The target is a polyketide cyclase from Actinomycetota: MARYRCTIETPLSVEDAFDYMARFSHASEWDPSVVRAEMVTDEPVGEGSEFEVVVRSLGREMPFRYRVTEHDRPRRVVLRAERGSIVSEDTVTVTALSVGGSAVTYDAELRLSGPARILDPLLGLLFQGIGRKAESGLRRELGKDRS

The starting design is a 72-residue minibinder: NKMIMKMMKEFSKAIMSGAPIEDIVELVEEFEKEVKEEEEDEEEEEVLEAMWLILHALADYREFERRRRRRR

Predicted starting complex, target first:
Amino acid sequence: MARYRCTIETPLSVEDAFDYMARFSHASEWDPSVVRAEMVTDEPVGEGSEFEVVVRSLGREMPFRYRVTEHDRPRRVVLRAERGSIVSEDTVTVTALSVGGSAVTYDAELRLSGPARILDPLLGLLFQGIGRKAESGLRRELGKDRS
Amino acid sequence: NKMIMKMMKEFSKAIMSGAPIEDIVELVEEFEKEVKEEEEDEEEEEVLEAMWLILHALADYREFERRRRRRR
Repeated sequence: MARYRCTIETPLSVEDAFDYMARFSHASEWDPSVVRAEMVTDEPVGEGSEFEVVVRSLGREMPFRYRVTEHDRPRRVVLRAERGSIVSEDTVTVTALSVGGSAVTYDAELRLSGPARILDPLLGLLFQGIGRKAESGLRRELGKDRS
Repeated sequence: NKMIMKMMKEFSKAIMSGAPIEDIVELVEEFEKEVKEEEEDEEEEEVLEAMWLILHALADYREFERRRRRRR
């Protein structure tokens, strides 16, 4: 199982940081591998909301349907996608900083199951690059002064 | 499944031997042709998708390793 965790400080309030992250259609703004992301369920964002997120790499697109499985605004949201043997689960937690602003912790899990499970250790060895690219995008987007 | 075992063995060997990404892409594309020429099998297709995910991770991993070395 591959896992990547990072914590990013932002000038945003906990509510604004949480709302930005929980709306997973924003992933196309911070994840360089995501070429399209849209909410496919009705407003508002909450438990049961679903997002179609399309990753492009090496000339190929891989769509993932993420579902919000936990939504505890403004502290915590969990999103999960399953596609064939691929299981992705992302957990976002937000805490206030005593000096103002918020800390956003992103905890990404990626696992291969079923017929592909023997390749899971290999994915675990290679995942750092994906995680660091996503972290860099998040630092850029969460560092902006948003309304 | 003999096809799945063949694909996994060749794929893992290419990665562990340090083959260029382009060569591994060609290998997986050849697997896709073989799977398509046989009766399509859902498990074989799931393994192929996992291989594309691993290639994505490999490309990013190699870029990350190159950047870390250059910063030193």

The target's site has a hydrophobic middle, including Leu112, Leu119, Leu122, Leu123, Leu126 and Ile130, bordered by positively charged Arg60, Arg83 and Lys133. The binder meets it mainly with helix 3. All structures and outcomes here are computed, not measured. Replaced residues are always the binder's, and the residues they touch are the target's.

Problem: Ile4 grazes Pro115, while in helix 3 Trp52 lies against Arg60 and Leu53 against Ile86, Leu110 and Leu123. What follows from Ile4 to Trp, Trp52 to Asp and Leu53 to Phe?

Solution: Predicted affinity falls sharply, and the model cannot place the binder reliably. Losing tryptophan's broad face or crowding position 53 could be responsible, but the replacements cannot be judged separately.

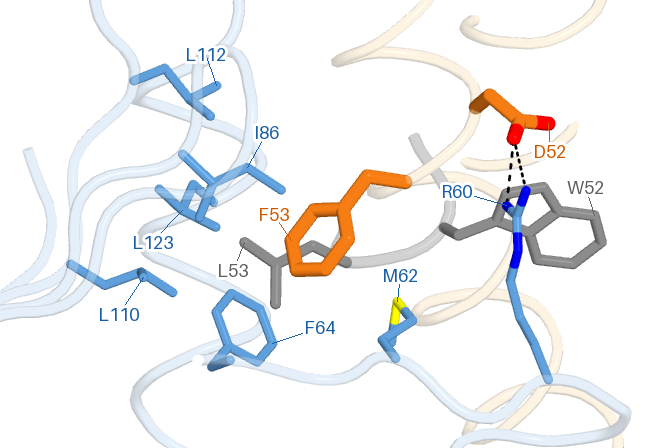
Leu53 to Phe and Trp52 to Asp near target Arg60, Ile86 and Leu123, with old side chains gray, new ones orange and target residues blue. The close-ups each come from a single predicted structure, whose polar contacts are dashed; only those that persist from model to model count as bonds in the text.

Problem: Ala59, in helix 3, has no consistent partner. How does Ala59 to Lys fare?

Solution: It is computed to be favorable and becomes the running best. The lysine reaches target Leu58, and binder His56 gains target Val55 and Met62. Lysine's long hydrocarbon stem can cover a leucine, which may outweigh the like charge of nearby target Lys133.

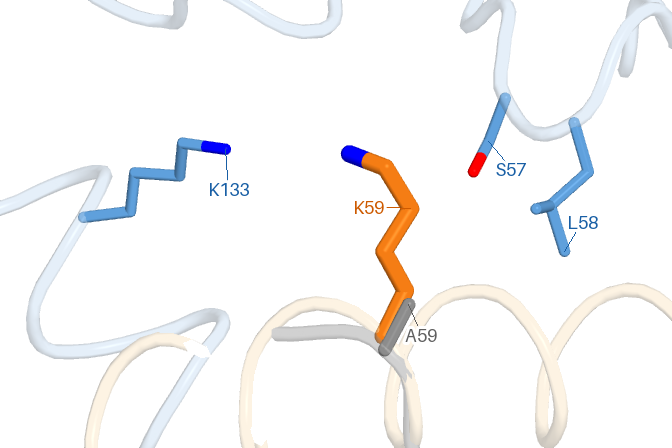
Ala59 to Lys, with target Ser57, Leu58 and Lys133.

Problem: Glu32 in helix 2 forms a salt bridge with Arg60, Glu43 touches Pro115, and Asp60 bridges to Lys133. What about Glu32 to Asp, Glu43 to Lys and Asp60 to Asn?

Solution: Predicted affinity holds steady, and the running best stands. Asp32 keeps the bridge, Lys43 still touches Pro115, and Asn60 hydrogen-bonds to Lys133, so similar contacts probably stand in for the old ones.

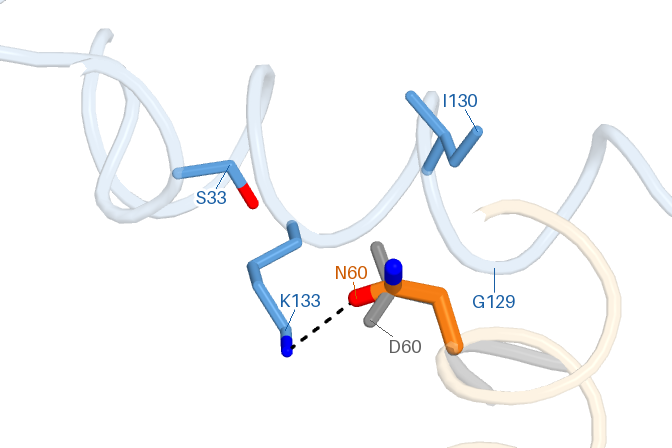
Asp60 to Asn, with target Gly129, Ile130 and Lys133.

Problem: In helix 3, Leu53 meets Ile86, Leu110 and Leu123, Leu55 brushes target Leu58, and the binder's own Leu58 rests on Leu126. What comes of Leu53 to Ile, Leu55 to Ala and Leu58 to Ala?

Solution: Predicted affinity rises, and all three replacements join the running best. Ile53 trades Leu110 for Met62, and both alanines make only glancing contact. Binder Met16 gains Leu122, and binder Glu45 and Glu49 bridge to Arg60, though binder His56 loses its recent gains. Less bulk may let the helix settle differently, but no single replacement can take the credit.

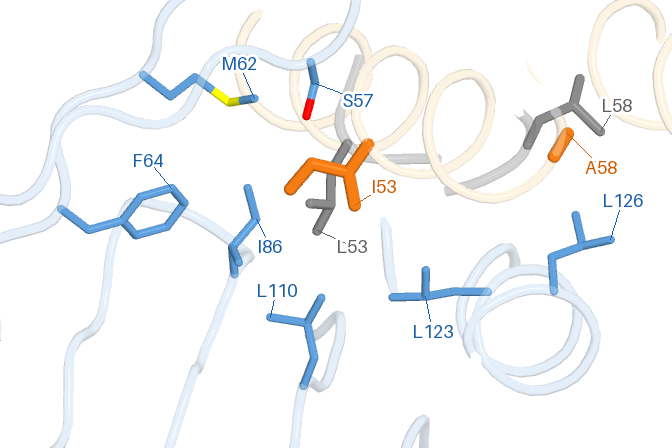
Leu53 to Ile and Leu58 to Ala, with target Met62, Ile86, Leu123 and Leu126.

Problem: Ile54 sits among Leu112, Leu119, Leu122 and Leu123. What does Ile54 to Thr do?

Solution: It is predicted to be tolerated, without displacing the running best. The smaller, more polar threonine keeps only Leu122. Helix 1 may compensate: its Met8 gains Ala116 and its Phe11 gains Leu119, although its Met16 loses Leu122.

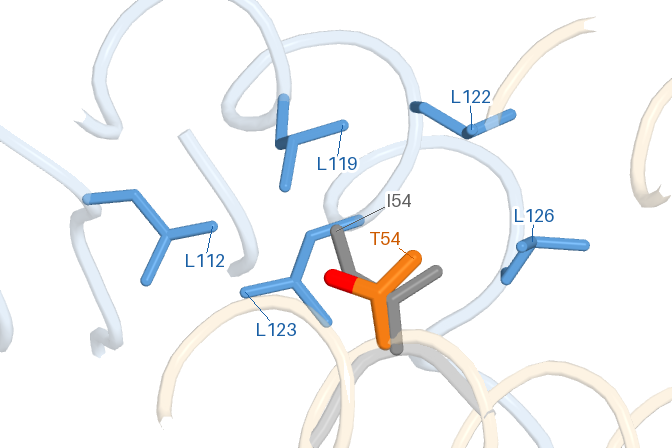
Ile54 to Thr, with target Leu112, Leu119, Leu122 and Leu123.

Problem: Ile15 in helix 1 touches Leu122, Glu45 bridges to Arg60, and Arg68 lacks a regular partner. How do Ile15 to Val, Glu45 to Val and Arg68 to His compare?

Solution: By the model, this mutant is about as likely to bind, and it is set aside. Val15 retains Leu122, Val45 only skims Arg60, and His68 remains unengaged. The lost bridge may be redundant, since binder Glu32 and Glu49 also pair with Arg60 in the running best.

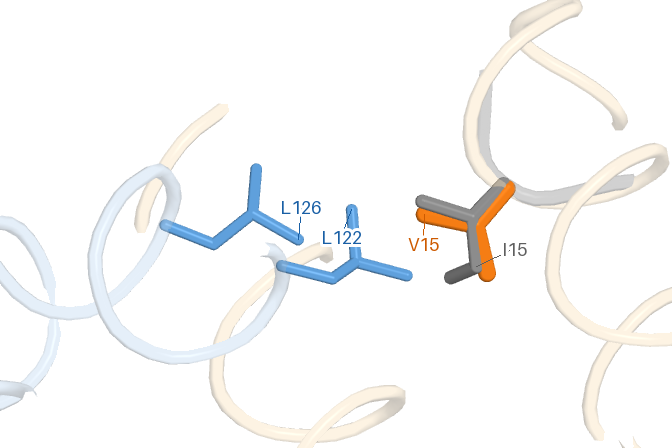
Ile15 to Val, with target Leu122 and Leu126.

Problem: Glu32 pairs its charge with Arg60. What is the effect of Glu32 to Gln?

Solution: The replacement is computed to be neutral and is not kept. Glutamine hydrogen-bonds to the same arginine, apparently an adequate substitute.

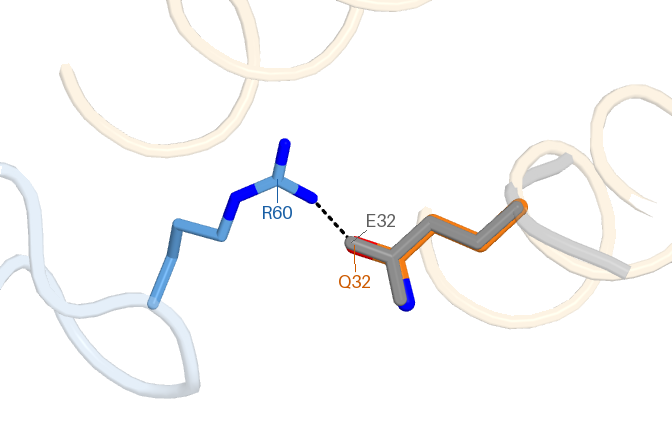
Glu32 to Gln, with target Arg60.

Problem: Glu10 in helix 1, Lys36 in helix 2 and the terminal Arg72 make no lasting target contact. What happens with Glu10 to Gln, Lys36 to Glu and Arg72 to Gln?

Solution: Predicted affinity hardly moves, so nothing carries forward. The new side chains also stay clear of the target, which probably explains why.

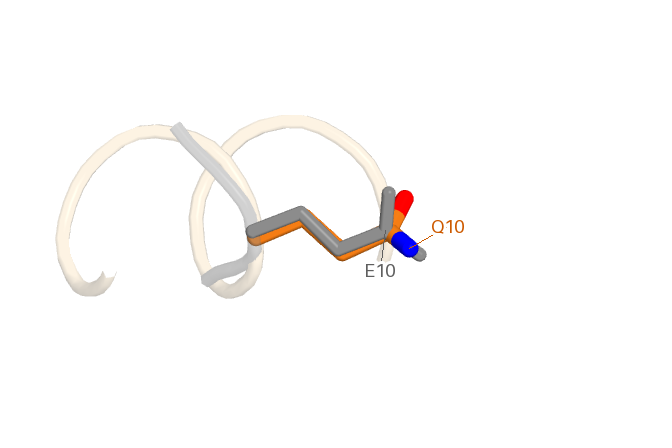
Glu10 to Gln, with no target residue close enough to draw.

Problem: Ile15 rests against Leu122. How does Ile15 to Val do alone?

Solution: The model finds binding about equally likely, and Ile15 stays. Valine is a carbon shorter but still reaches Leu122, which seems sufficient.

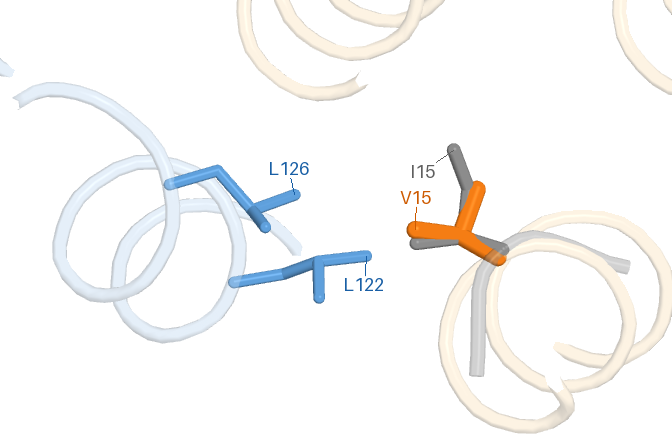
Ile15 to Val, with target Leu122 and Leu126.

Problem: Ile54 contacts the leucine cluster, while farther along helix 3 Tyr61 touches Leu126 and Phe64 touches Arg132. What follows from Ile54 to Thr, Tyr61 to His and Phe64 to Met?

Solution: The set is predicted to be tolerated but is not adopted. Thr54 again keeps only Leu122, with the same shifts in helix 1. His61 holds Leu126, and flexible Met64 spreads over Gln128, Gly129 and Arg132. Neither position seems to need its original ring.

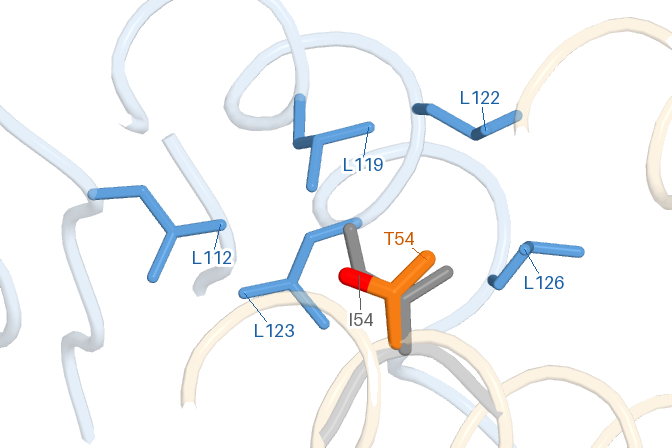
Ile54 to Thr, with target Leu119, Leu122, Leu123 and Leu126.

Problem: Glu63, in helix 3, forms a salt bridge with Lys133. What does Glu63 to Asp bring?

Solution: Predicted affinity is essentially unchanged, and Glu63 remains. The shorter acid preserves the bridge, so length appears unimportant here, even though binder Ile53 loses Leu123.

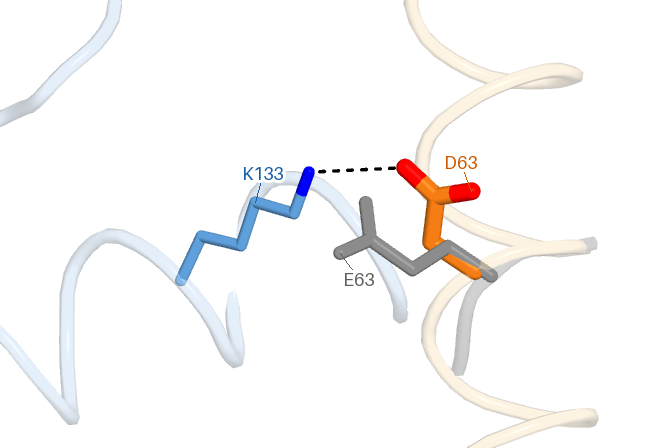
Glu63 to Asp, with target Lys133.

Problem: Ser12 in helix 1 grazes Leu119 and Leu122, Glu45 bridges to Arg60, and Glu46 touches Gly84 and Pro115 while hydrogen-bonding to Ser85. What about Ser12 to Thr, Glu45 to Val and Glu46 to Asn?

Solution: This mutant is computed to be neutral and is left behind. Val45 loses the bridge, Asn46 keeps only Gly84, and binder Ile53 and Ile54 lose Leu123 and Leu112, respectively. Thr12 and binder Phe11 now lean on Leu122, perhaps offsetting those losses.

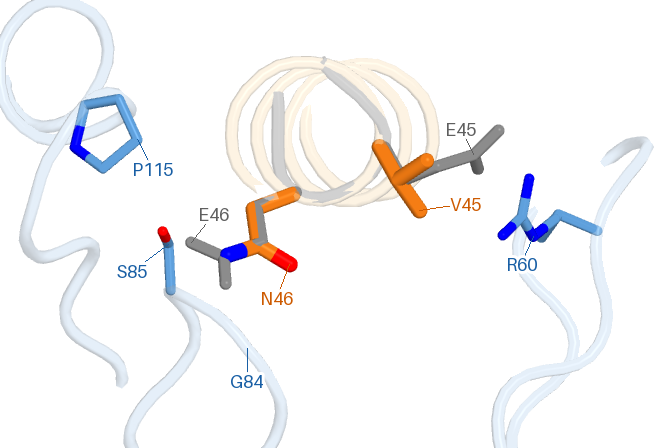
Glu46 to Asn and Glu45 to Val, with target Arg60, Gly84, Ser85 and Pro115.

Problem: Tyr61 lies against Leu126. How does Tyr61 to Phe fare?

Solution: Binding is no more or less likely, by the model, and tyrosine stays. Phenylalanine keeps the contact, suggesting that the hydroxyl adds little.

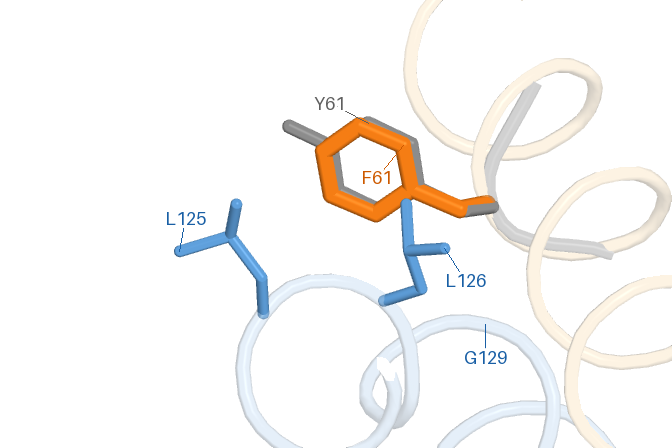
Tyr61 to Phe, with target Leu125, Leu126 and Gly129.

Problem: Glu45 is among the acids paired with Arg60. What comes of Glu45 to Phe?

Solution: It is predicted to be tolerated, leaving the running best in place. The ring finds no stable partner. Like the valine mutants, this suggests the bridge is dispensable.

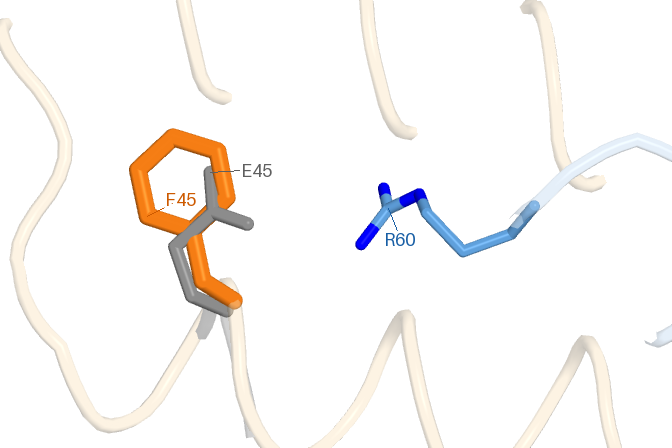
Glu45 to Phe, with target Arg60.

Problem: Early in helix 3, Glu43 touches Pro115 and Val47 touches Pro115 and Ala116, while Ala55 brushes target Leu58. What happens with Glu43 to Val, Val47 to Phe and Ala55 to Leu?

Solution: Predicted affinity falls, and the mutant is dropped. Val43 keeps Pro115, Phe47 reaches Ala116, Ile118 and Leu119, and Leu55 presses on target Leu58. However, binder Met8 loses Leu119, and binder Glu45 and Glu49 lose their bridges to Arg60. Added bulk may shift the helix, though the cause is not isolated.

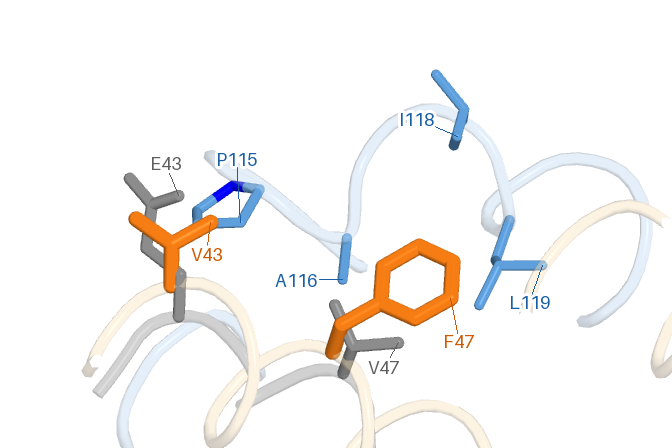
Val47 to Phe and Glu43 to Val, with target Pro115, Ala116, Ile118 and Leu119.

Problem: Glu32 bridges to Arg60, Glu46 meets Gly84, Ser85 and Pro115, and Ile54 sits in the leucine cluster. How do Glu32 to Ile, Glu46 to Ser and Ile54 to Phe compare?

Solution: Together they are predicted to be severely damaging, and none is kept. Ile32 scarcely reaches Arg60, binder Glu45 loses its bridge too, and Ser46 keeps Gly84 and Ser85 but not Pro115. Phe54 trades Leu112 for Leu126. An oversized ring, weaker pairing with Arg60, or both could be to blame.

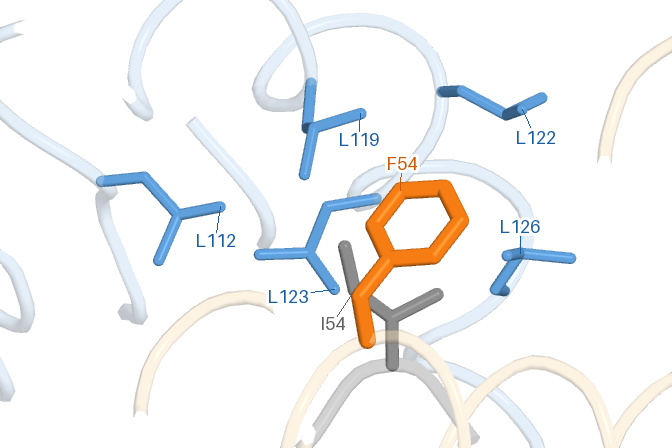
Ile54 to Phe, with target Leu112, Leu119, Leu122, Leu123 and Leu126.

The best design overall carries Leu53 to Ile, Leu55 to Ala, Leu58 to Ala and Ala59 to Lys. It has a confidently modelled interface and higher predicted affinity than the start: NKMIMKMMKEFSKAIMSGAPIEDIVELVEEFEKEVKEEEEDEEEEEVLEAMWIIAHAAKDYREFERRRRRRR

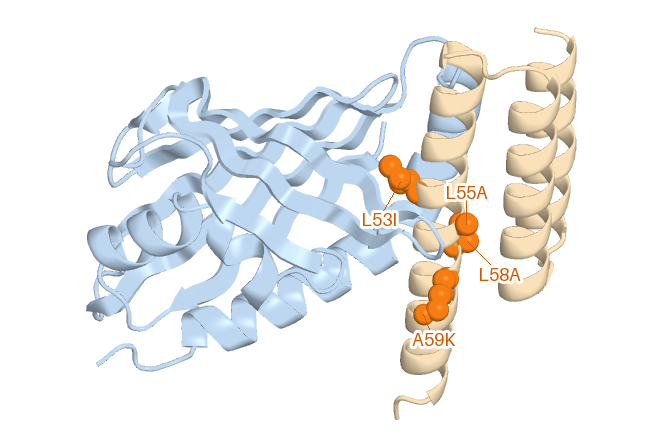
The final complex, with the target pale blue, the binder pale orange and side chains that differ from the start as orange spheres.

Against this target, the predictions favor a helix with modest hydrophobic side chains over the leucine-rich middle: binder Ala50, Ile53, Ile54 and Ala57, with alanines at 55 and 58 and support from helix 1's Met8, Ile15 and Met16. Binder Trp52, His56 and Lys59 cover the target's Ser57 to Arg60 stretch, and Lys59 is the only replacement computed to help by itself.

At the rim, the predictions favor acids or hydrogen-bonding partners: binder positions 32 and 49 toward Arg60, 49 also toward Arg83, and 60 and 63 toward Lys133. Positions 45, 61 and 64 appear forgiving. They disfavor mutants with phenylalanine at 47, 53 or 54, or with several bridges to Arg60 lost at once, although each such mutant carries other replacements too.